The target is a CAT RNA binding domain-containing protein from Enterococcus.

Target sequence: MKIKKKLNNNAIITRNEQNQEIIVVGKGIAYGKTINSLVEKKKIYKIFVPENKGDKKRISDMVQQIPVQYIEISEKIISYARREYKLVLNESIYLSLTDHISSSIERYEQGVFLKNKFLWEIKHFGSVAKF

Starting nanobody, numbered sequentially along the chain: QVQLVEYGGGSVQAGGYLRLSCVASGSISSINAMGWYRQAPGKERELVASIYRDGVTTYADSVKGRFTISRDNAKNTVYLQMNSLKPEDTAVYYCAAKRYGLSSNPYWGQGTQVTVSS

Co-folded model of the target and the binder:
Amino acid sequence: MKIKKKLNNNAIITRNEQNQEIIVVGKGIAYGKTINSLVEKKKIYKIFVPENKGDKKRISDMVQQIPVQYIEISEKIISYARREYKLVLNESIYLSLTDHISSSIERYEQGVFLKNKFLWEIKHFGSVAKF
Amino acid sequence: QVQLVEYGGGSVQAGGYLRLSCVASGSISSINAMGWYRQAPGKERELVASIYRDGVTTYADSVKGRFTISRDNAKNTVYLQMNSLKPEDTAVYYCAAKRYGLSSNPYWGQGTQVTVSS
Repeated sequence: MKIKKKLNNNAIITRNEQNQEIIVVGKGIAYGKTINSLVEKKKIYKIFVPENKGDKKRISDMVQQIPVQYIEISEKIISYARREYKLVLNESIYLSLTDHISSSIERYEQGVFLKNKFLWEIKHFGSVAKF
Repeated sequence: QVQLVEYGGGSVQAGGYLRLSCVASGSISSINAMGWYRQAPGKERELVASIYRDGVTTYADSVKGRFTISRDNAKNTVYLQMNSLKPEDTAVYYCAAKRYGLSSNPYWGQGTQVTVSS
């Protein structure tokens, strides 16, 4: 597989052995690479096979907008659920779940940030009082 | 490099309504959340409402049932429908946008005044 397009440092467009355009995700898979470079298969952790141009756009948007670590976490969660319930998931469901999981993580982190700032102020006052 | 421009502020009688809009432009591809904050004189800026990429919304308790946030992705615009306005809603309303990541700082608009008279 050779890089046809770099979406960002962690995502590329290439063609598989069936000459289908695919989107390949892996941490640093495109970093320092040029068009027509060989894809480092060791870095691949998710391959998307779009069925149409609409799916290609949705997948491309997602991999460019969502940080790669959230895509990785989402894949782990979805893979666990798929094994436990023996599900066959289409790409549309995968994309919706990934959006929800990544946005849920952001909501939690924003809440933890506000909570931690408040707790830091309480701990700071507590530390001063002990001295 | 995100620009946010607010529209729709003004003066209204208590019990009235206003609709704010915020148009985003620039490098907006990694924005995960947009929302509205407000700041009354002598008070700290507070979250009013937010909307996330997955469509989930949040509201301050003081505005639940009265305010509705919505988004038009094609126009990169976020709206705040404010119904049943009270004098306590008087504030400068700021549009905000946040990229993914705990360490990312929000982008802010310049603010729009909302004044509710009794």

All structures and outcomes described here are computed, and none rests on a binding measurement.

The first design changes R to P at position 53, in the nanobody's CDR2, and is predicted to bind more weakly than the starting sequence. The arginine hydrogen-bonds to target Q65 and forms a salt bridge with target D99. Proline can do neither and also constrains the backbone, which may be why the variant cannot be placed reliably on the target.

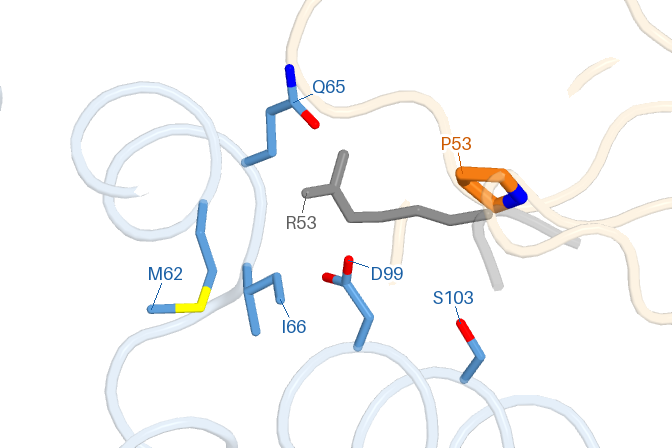
R to P at position 53, overlaid on the parent pose near target Q65 and D99, with the old side chain gray, the new one orange and target residues blue. In every panel, a dashed line is a polar contact in that particular model; a bond that most other predictions lack is treated as absent in the text.

Combining V to R at position 56 with L to V at position 102 gives what is expected to be a weaker binder. In the parent sequence, V56 in CDR2 rests against target R107, and L102 in CDR3 against target F113. An arginine at 56 could repel R107, but the binding mode is uncertain and the mutations cannot be separated.

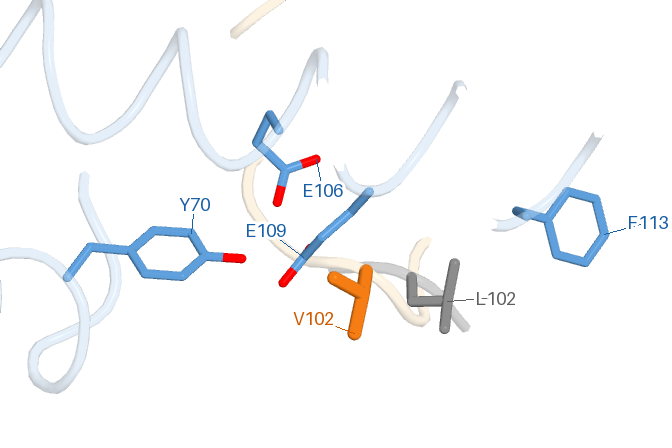
L to V at position 102, overlaid on the parent pose near target E109 and F113.

With G to L at position 101, the nanobody is predicted to bind more weakly. The backbone of this CDR3 glycine hydrogen-bonds to target E106, and the leucine variant has no dependable pose. A bulky side chain probably crowds the helix or disfavors the loop shape that glycine allows.

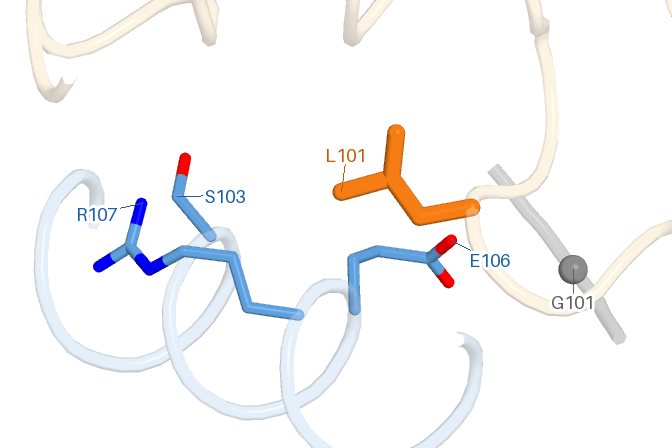
G to L at position 101, overlaid on the parent pose near target S103, E106 and R107.

The next design carries D to E at position 54, Y to K at position 100 and G to E at position 101, and is expected to be a weaker binder. Binder D54 hydrogen-bonds to target H100 and S103 and pairs with R107, while binder Y100 lies against target I66, P67, Y70, S102 and E106. The mutations lengthen the acid, remove the ring and put a negative charge near E106. Any of these could explain why no clear binding mode emerges.

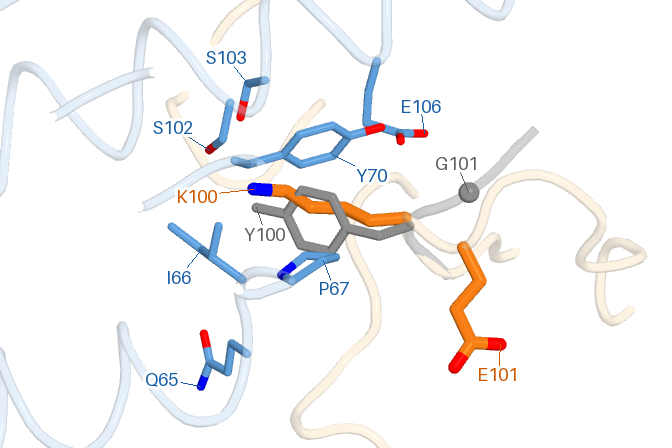
Y to K at position 100 and G to E at position 101, overlaid on the parent pose near target P67, Y70 and E106.

R to F at position 53 with D to Q at position 54 yields a nanobody predicted to bind more weakly. Its placement is uncertain, but both mutations remove a charge that complements the target, so the salt bridges to D99 and R107 can no longer form.

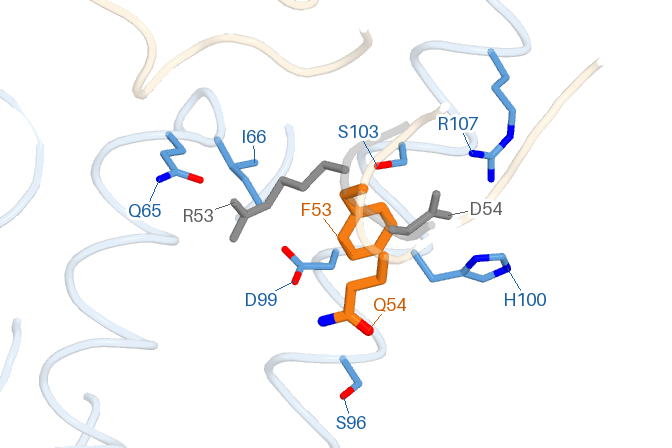
R to F at position 53 and D to Q at position 54, overlaid on the parent pose near target D99, H100 and R107.

A design with S to D at position 29, Y to G at position 100 and G to D at position 101 is expected to be a weaker binder. S29, in CDR1, only grazes target Q65. Losing the tyrosine ring and adding an acid near target E106 seem likelier causes, although the variant has no reliable pose to confirm this.

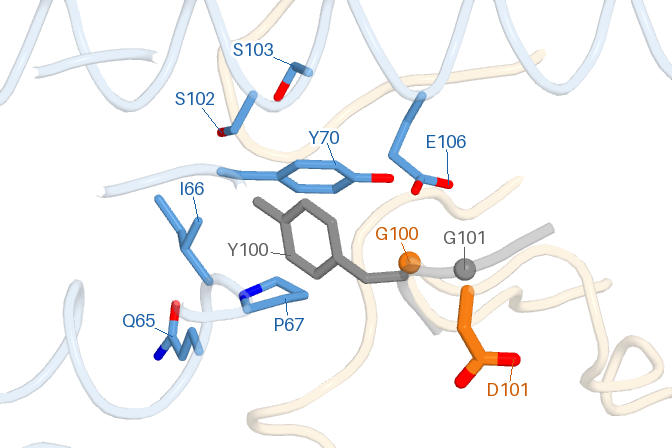
Y to G at position 100 and G to D at position 101, overlaid on the parent pose near target P67, Y70 and E106.

When S to R at position 29 accompanies R to N at position 53, the nanobody is predicted to bind more weakly. Asparagine is short and neutral, so it cannot replace the salt bridge to target D99. The pose is unresolved, and the new arginine at the edge of the interface may also contribute.

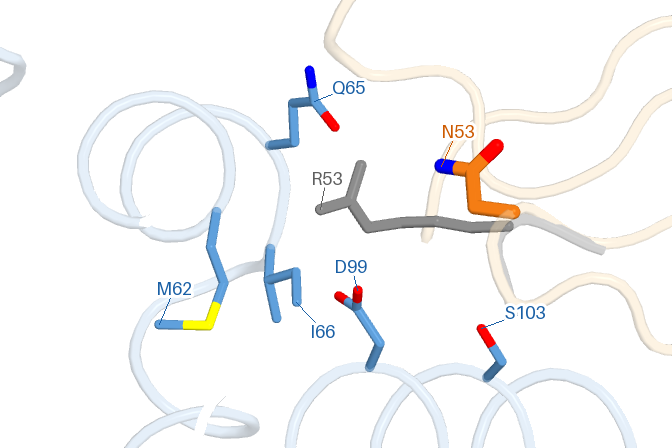
R to N at position 53, overlaid on the parent pose near target Q65 and D99.

L to S at position 102 produces what is expected to be a much stronger binder. The leucine's contact with target F113 gives way to a faint one between serine and target E109. Binder R53 gains packing with D99 but loses its hydrogen bond to Q65, and binder K98 loses its salt bridge to E106. These contacts do not explain the gain, though a polar residue may suit this part of CDR3 better. This design becomes the parent sequence.

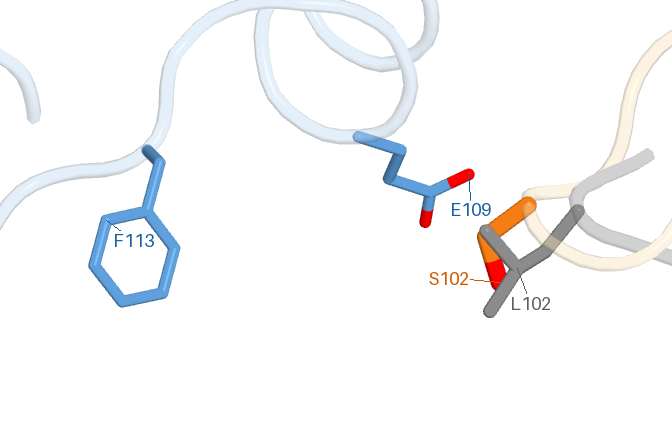
L to S at position 102, beside target E109 and F113.

The following design has I to G at position 28, D to N at position 54 and Y to W at position 100, and is predicted to bind much more weakly. Binder I28 only brushes target Q65. Asparagine lacks the charge that pairs D54 with target R107, and tryptophan lacks the hydroxyl with which Y100 probably hydrogen-bonds to target S102. Without a trustworthy pose, the loss cannot be apportioned.

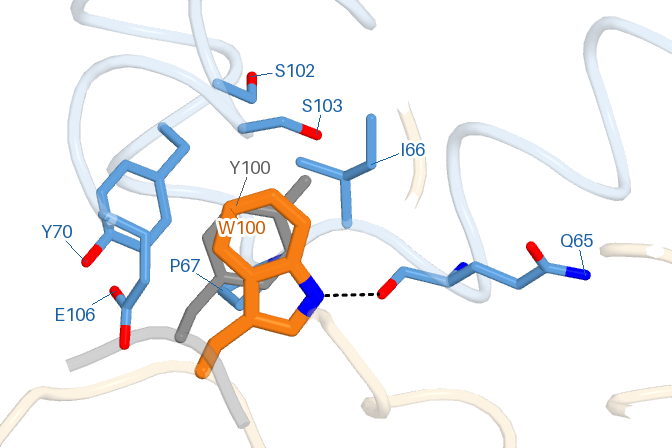
Y to W at position 100, beside target I66, P67, Y70 and S102.

On its own, R to A at position 53 is expected to make a much weaker binder. In the current parent sequence, the arginine forms salt bridges with target D61 and D99 and leans against I66. Alanine offers neither the reach nor the charge, and the variant finds no settled placement, suggesting that R53 anchors the complex.

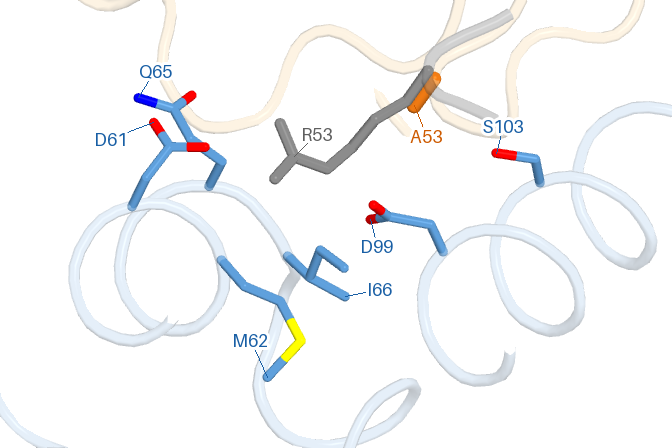
R to A at position 53, overlaid on the parent pose near target D61, I66 and D99.

With S to L at position 29, S to L at position 30 and S to G at position 102, the design is predicted to bind much more weakly. Position 29 stays peripheral. Binder L30 lies against target I66 and P67 but loses the backbone hydrogen bonds that S30 makes with Q65. New hydrogen bonds, from the binder's G102 backbone to E106 and from R53 to Q65, apparently do not compensate. The loosened attachment of CDR1 is one possible cause.

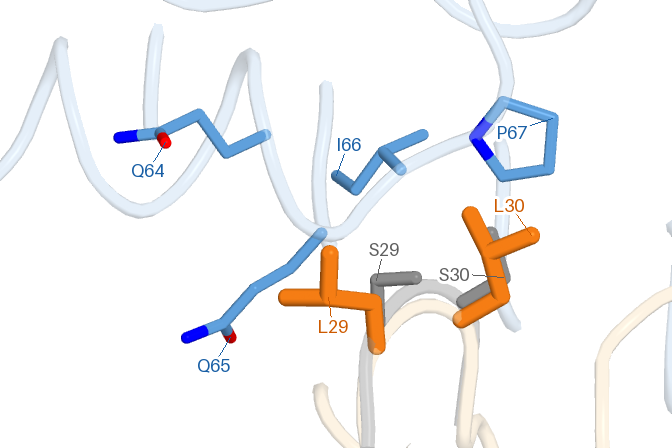
S to L at positions 29 and 30, beside target Q64, Q65, I66 and P67.

S to Q at position 30 together with Y to W at position 52 is expected to give a stronger binder. Binder Q30 keeps a backbone hydrogen bond to target Q65 and rests against Q65 and P67. In CDR2, W52 gives up the tyrosine's hydrogen bond to target Q110 but spreads across E106, R107 and Q110, and binder S102 settles against E109. Broader packing plausibly accounts for the gain, though neither mutation is tested alone. Both are carried forward.

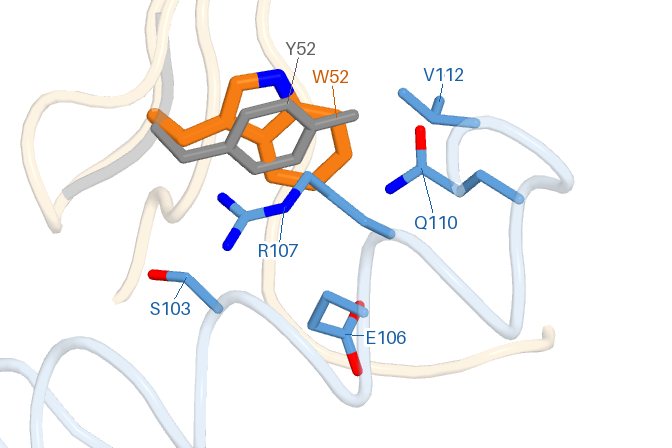
Y to W at position 52, beside target E106, R107 and Q110.

Another design combines K to Q at position 98, Y to R at position 100 and S to R at position 102, and is predicted to bind much more weakly. In this parent sequence, K98 pairs with target E106 and binder S102 touches E109. The variant cannot be positioned with confidence. Its arginines might seem suited to these acids, but one displaces the ring that covers target I66, P67 and Y70, a likely source of the loss.

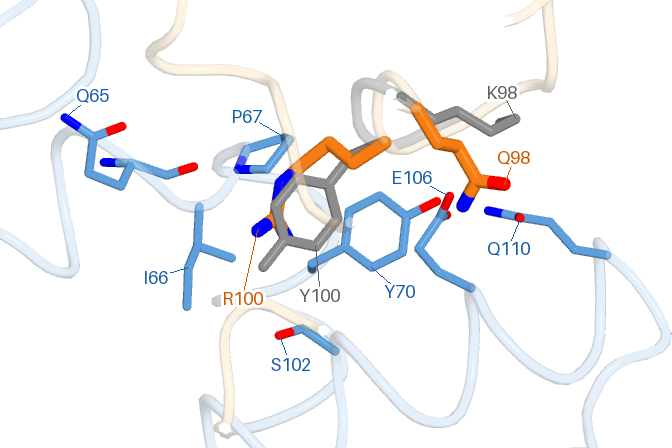
Y to R at position 100 and K to Q at position 98, overlaid on the parent pose near target Y70, E106 and Q110.

The design with S to T at position 29, K to R at position 98 and S to D at position 102 is expected to be a stronger binder. T29 remains marginal, R98 only skims target Q110 and lacks the lysine's salt bridge, and D102 has no persistent partner. Elsewhere, binder V56 reaches target L114, the G101 backbone hydrogen-bonds to target Y70, and binder S103 meets Q110 as W52 leaves it. The benefit may therefore be indirect, arising from how the loops sit. All three mutations enter the parent sequence.

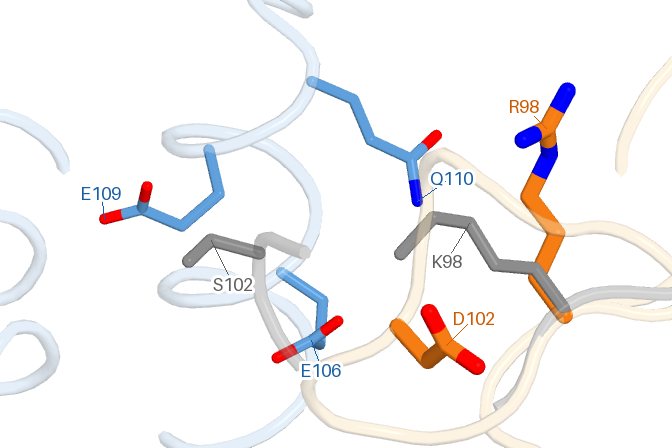
K to R at position 98 and S to D at position 102, beside target E106, E109 and Q110.

Pairing R to N at position 53 with V to L at position 56 leaves the nanobody predicted to bind much more weakly. N53 makes only glancing contacts, without the salt bridges to target D61 and D99, and L56 keeps R107 but loses L114. Backbone hydrogen bonds from D54 to target S103 and from G101 to Y70 also vanish, while binder I31 gains one to Q65. The result fits the earlier replacements of R53, although the leucine may share responsibility.

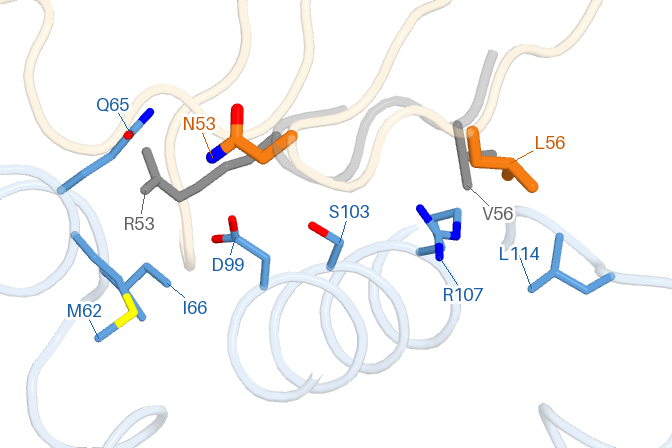
R to N at position 53 and V to L at position 56, beside target D99, R107 and L114.

W to F at position 52, R to G at position 98 and Y to F at position 100 are together expected to make a much weaker binder. F52 keeps target R107 and touches Q110 but no longer covers S103 or V112, and G98 makes no lasting contact. F100 retains most of the tyrosine's packing but loses E106 and the hydrogen bond to target S102. Aromatic character alone appears insufficient, though glycine may also loosen CDR3.

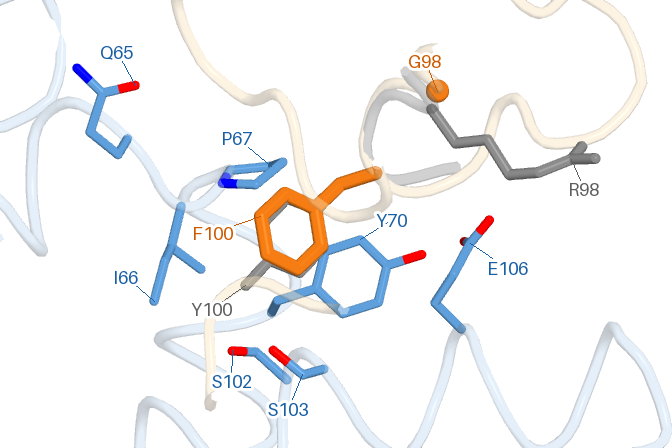
Y to F at position 100 and R to G at position 98, beside target Y70, S102 and E106.

With I to R at position 28, R to K at position 99 and S to R at position 103, the design is predicted to bind about as tightly as the parent sequence. R28 has no stable contact, and K99, like the arginine before it, only grazes target E106. Binder R103 trades contact with Q110 for packing against E109 and a hydrogen bond to its backbone, while R53 loses its salt bridge to D61. Gains and losses may cancel, and the mutations are not kept.

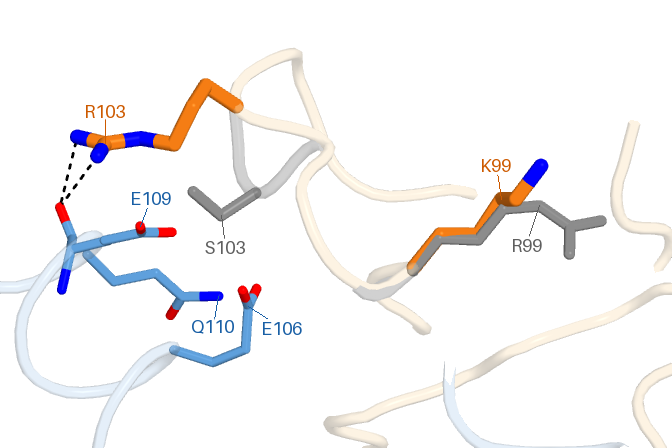
S to R at position 103 and R to K at position 99, beside target E106, E109 and Q110.

Reverting Q to S at position 30 and R to K at position 98 gives a design predicted to bind more weakly. S30 hydrogen-bonds to target Q65 but lacks the glutamine's packing against Q65 and P67. K98 restores the salt bridge to E106, yet G101 loses its hydrogen bond to Y70, and W52 shifts from target S103 to E106. That salt bridge seems not to offset the losses, and the parent sequence stands.

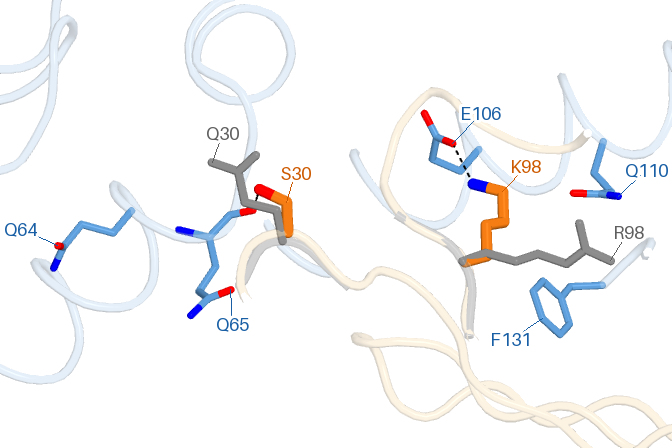
Q to S at position 30 and R to K at position 98, with the parent overlaid on the new pose near target Q65, E106 and Q110.

The best design overall carries S to T at position 29, S to Q at 30, Y to W at 52, K to R at 98 and L to D at 102. It is expected to be a much stronger binder than the starting nanobody, and its interface is modelled with confidence.

Final sequence: QVQLVEYGGGSVQAGGYLRLSCVASGSITQINAMGWYRQAPGKERELVASIWRDGVTTYADSVKGRFTISRDNAKNTVYLQMNSLKPEDTAVYYCAARRYGDSSNPYWGQGTQVTVSS

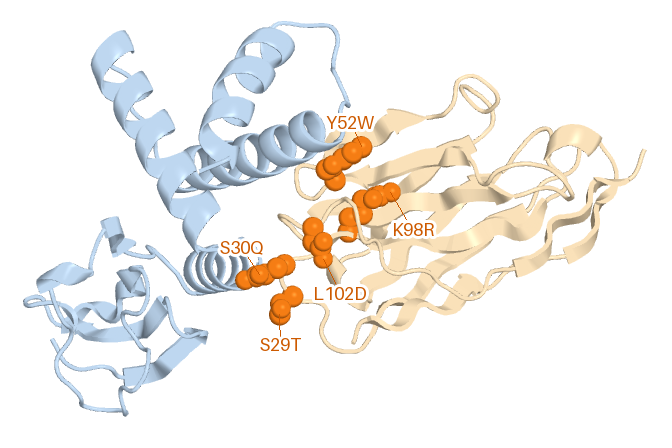
The final complex, with the target pale blue, the binder pale orange and side chains that differ from the start as orange spheres.

The predictions favor a binder that matches the target's charges through CDR2, with arginine at 53 for D61 and D99, and aspartate at 54 for H100, S103 and R107. In CDR3 they favor tyrosine at 100, covering target I66, P67 and Y70 and hydrogen-bonding to target S102, followed by glycine at 101, whose backbone reaches Y70 and E106. Binder N32, never varied, adds a hydrogen bond to target S103.

Around this core, the favored combination has tryptophan at 52 and valine at 56 against target R107 and the nearby V112 and L114, glutamine at 30 against Q65 and P67, arginine at 98, and a small polar residue at 102. Apart from serine at 102, these preferences come from grouped mutations and are less certain. The changes to avoid are replacing R53 or putting bulk at 101 and, on grouped evidence, altering D54 or Y100.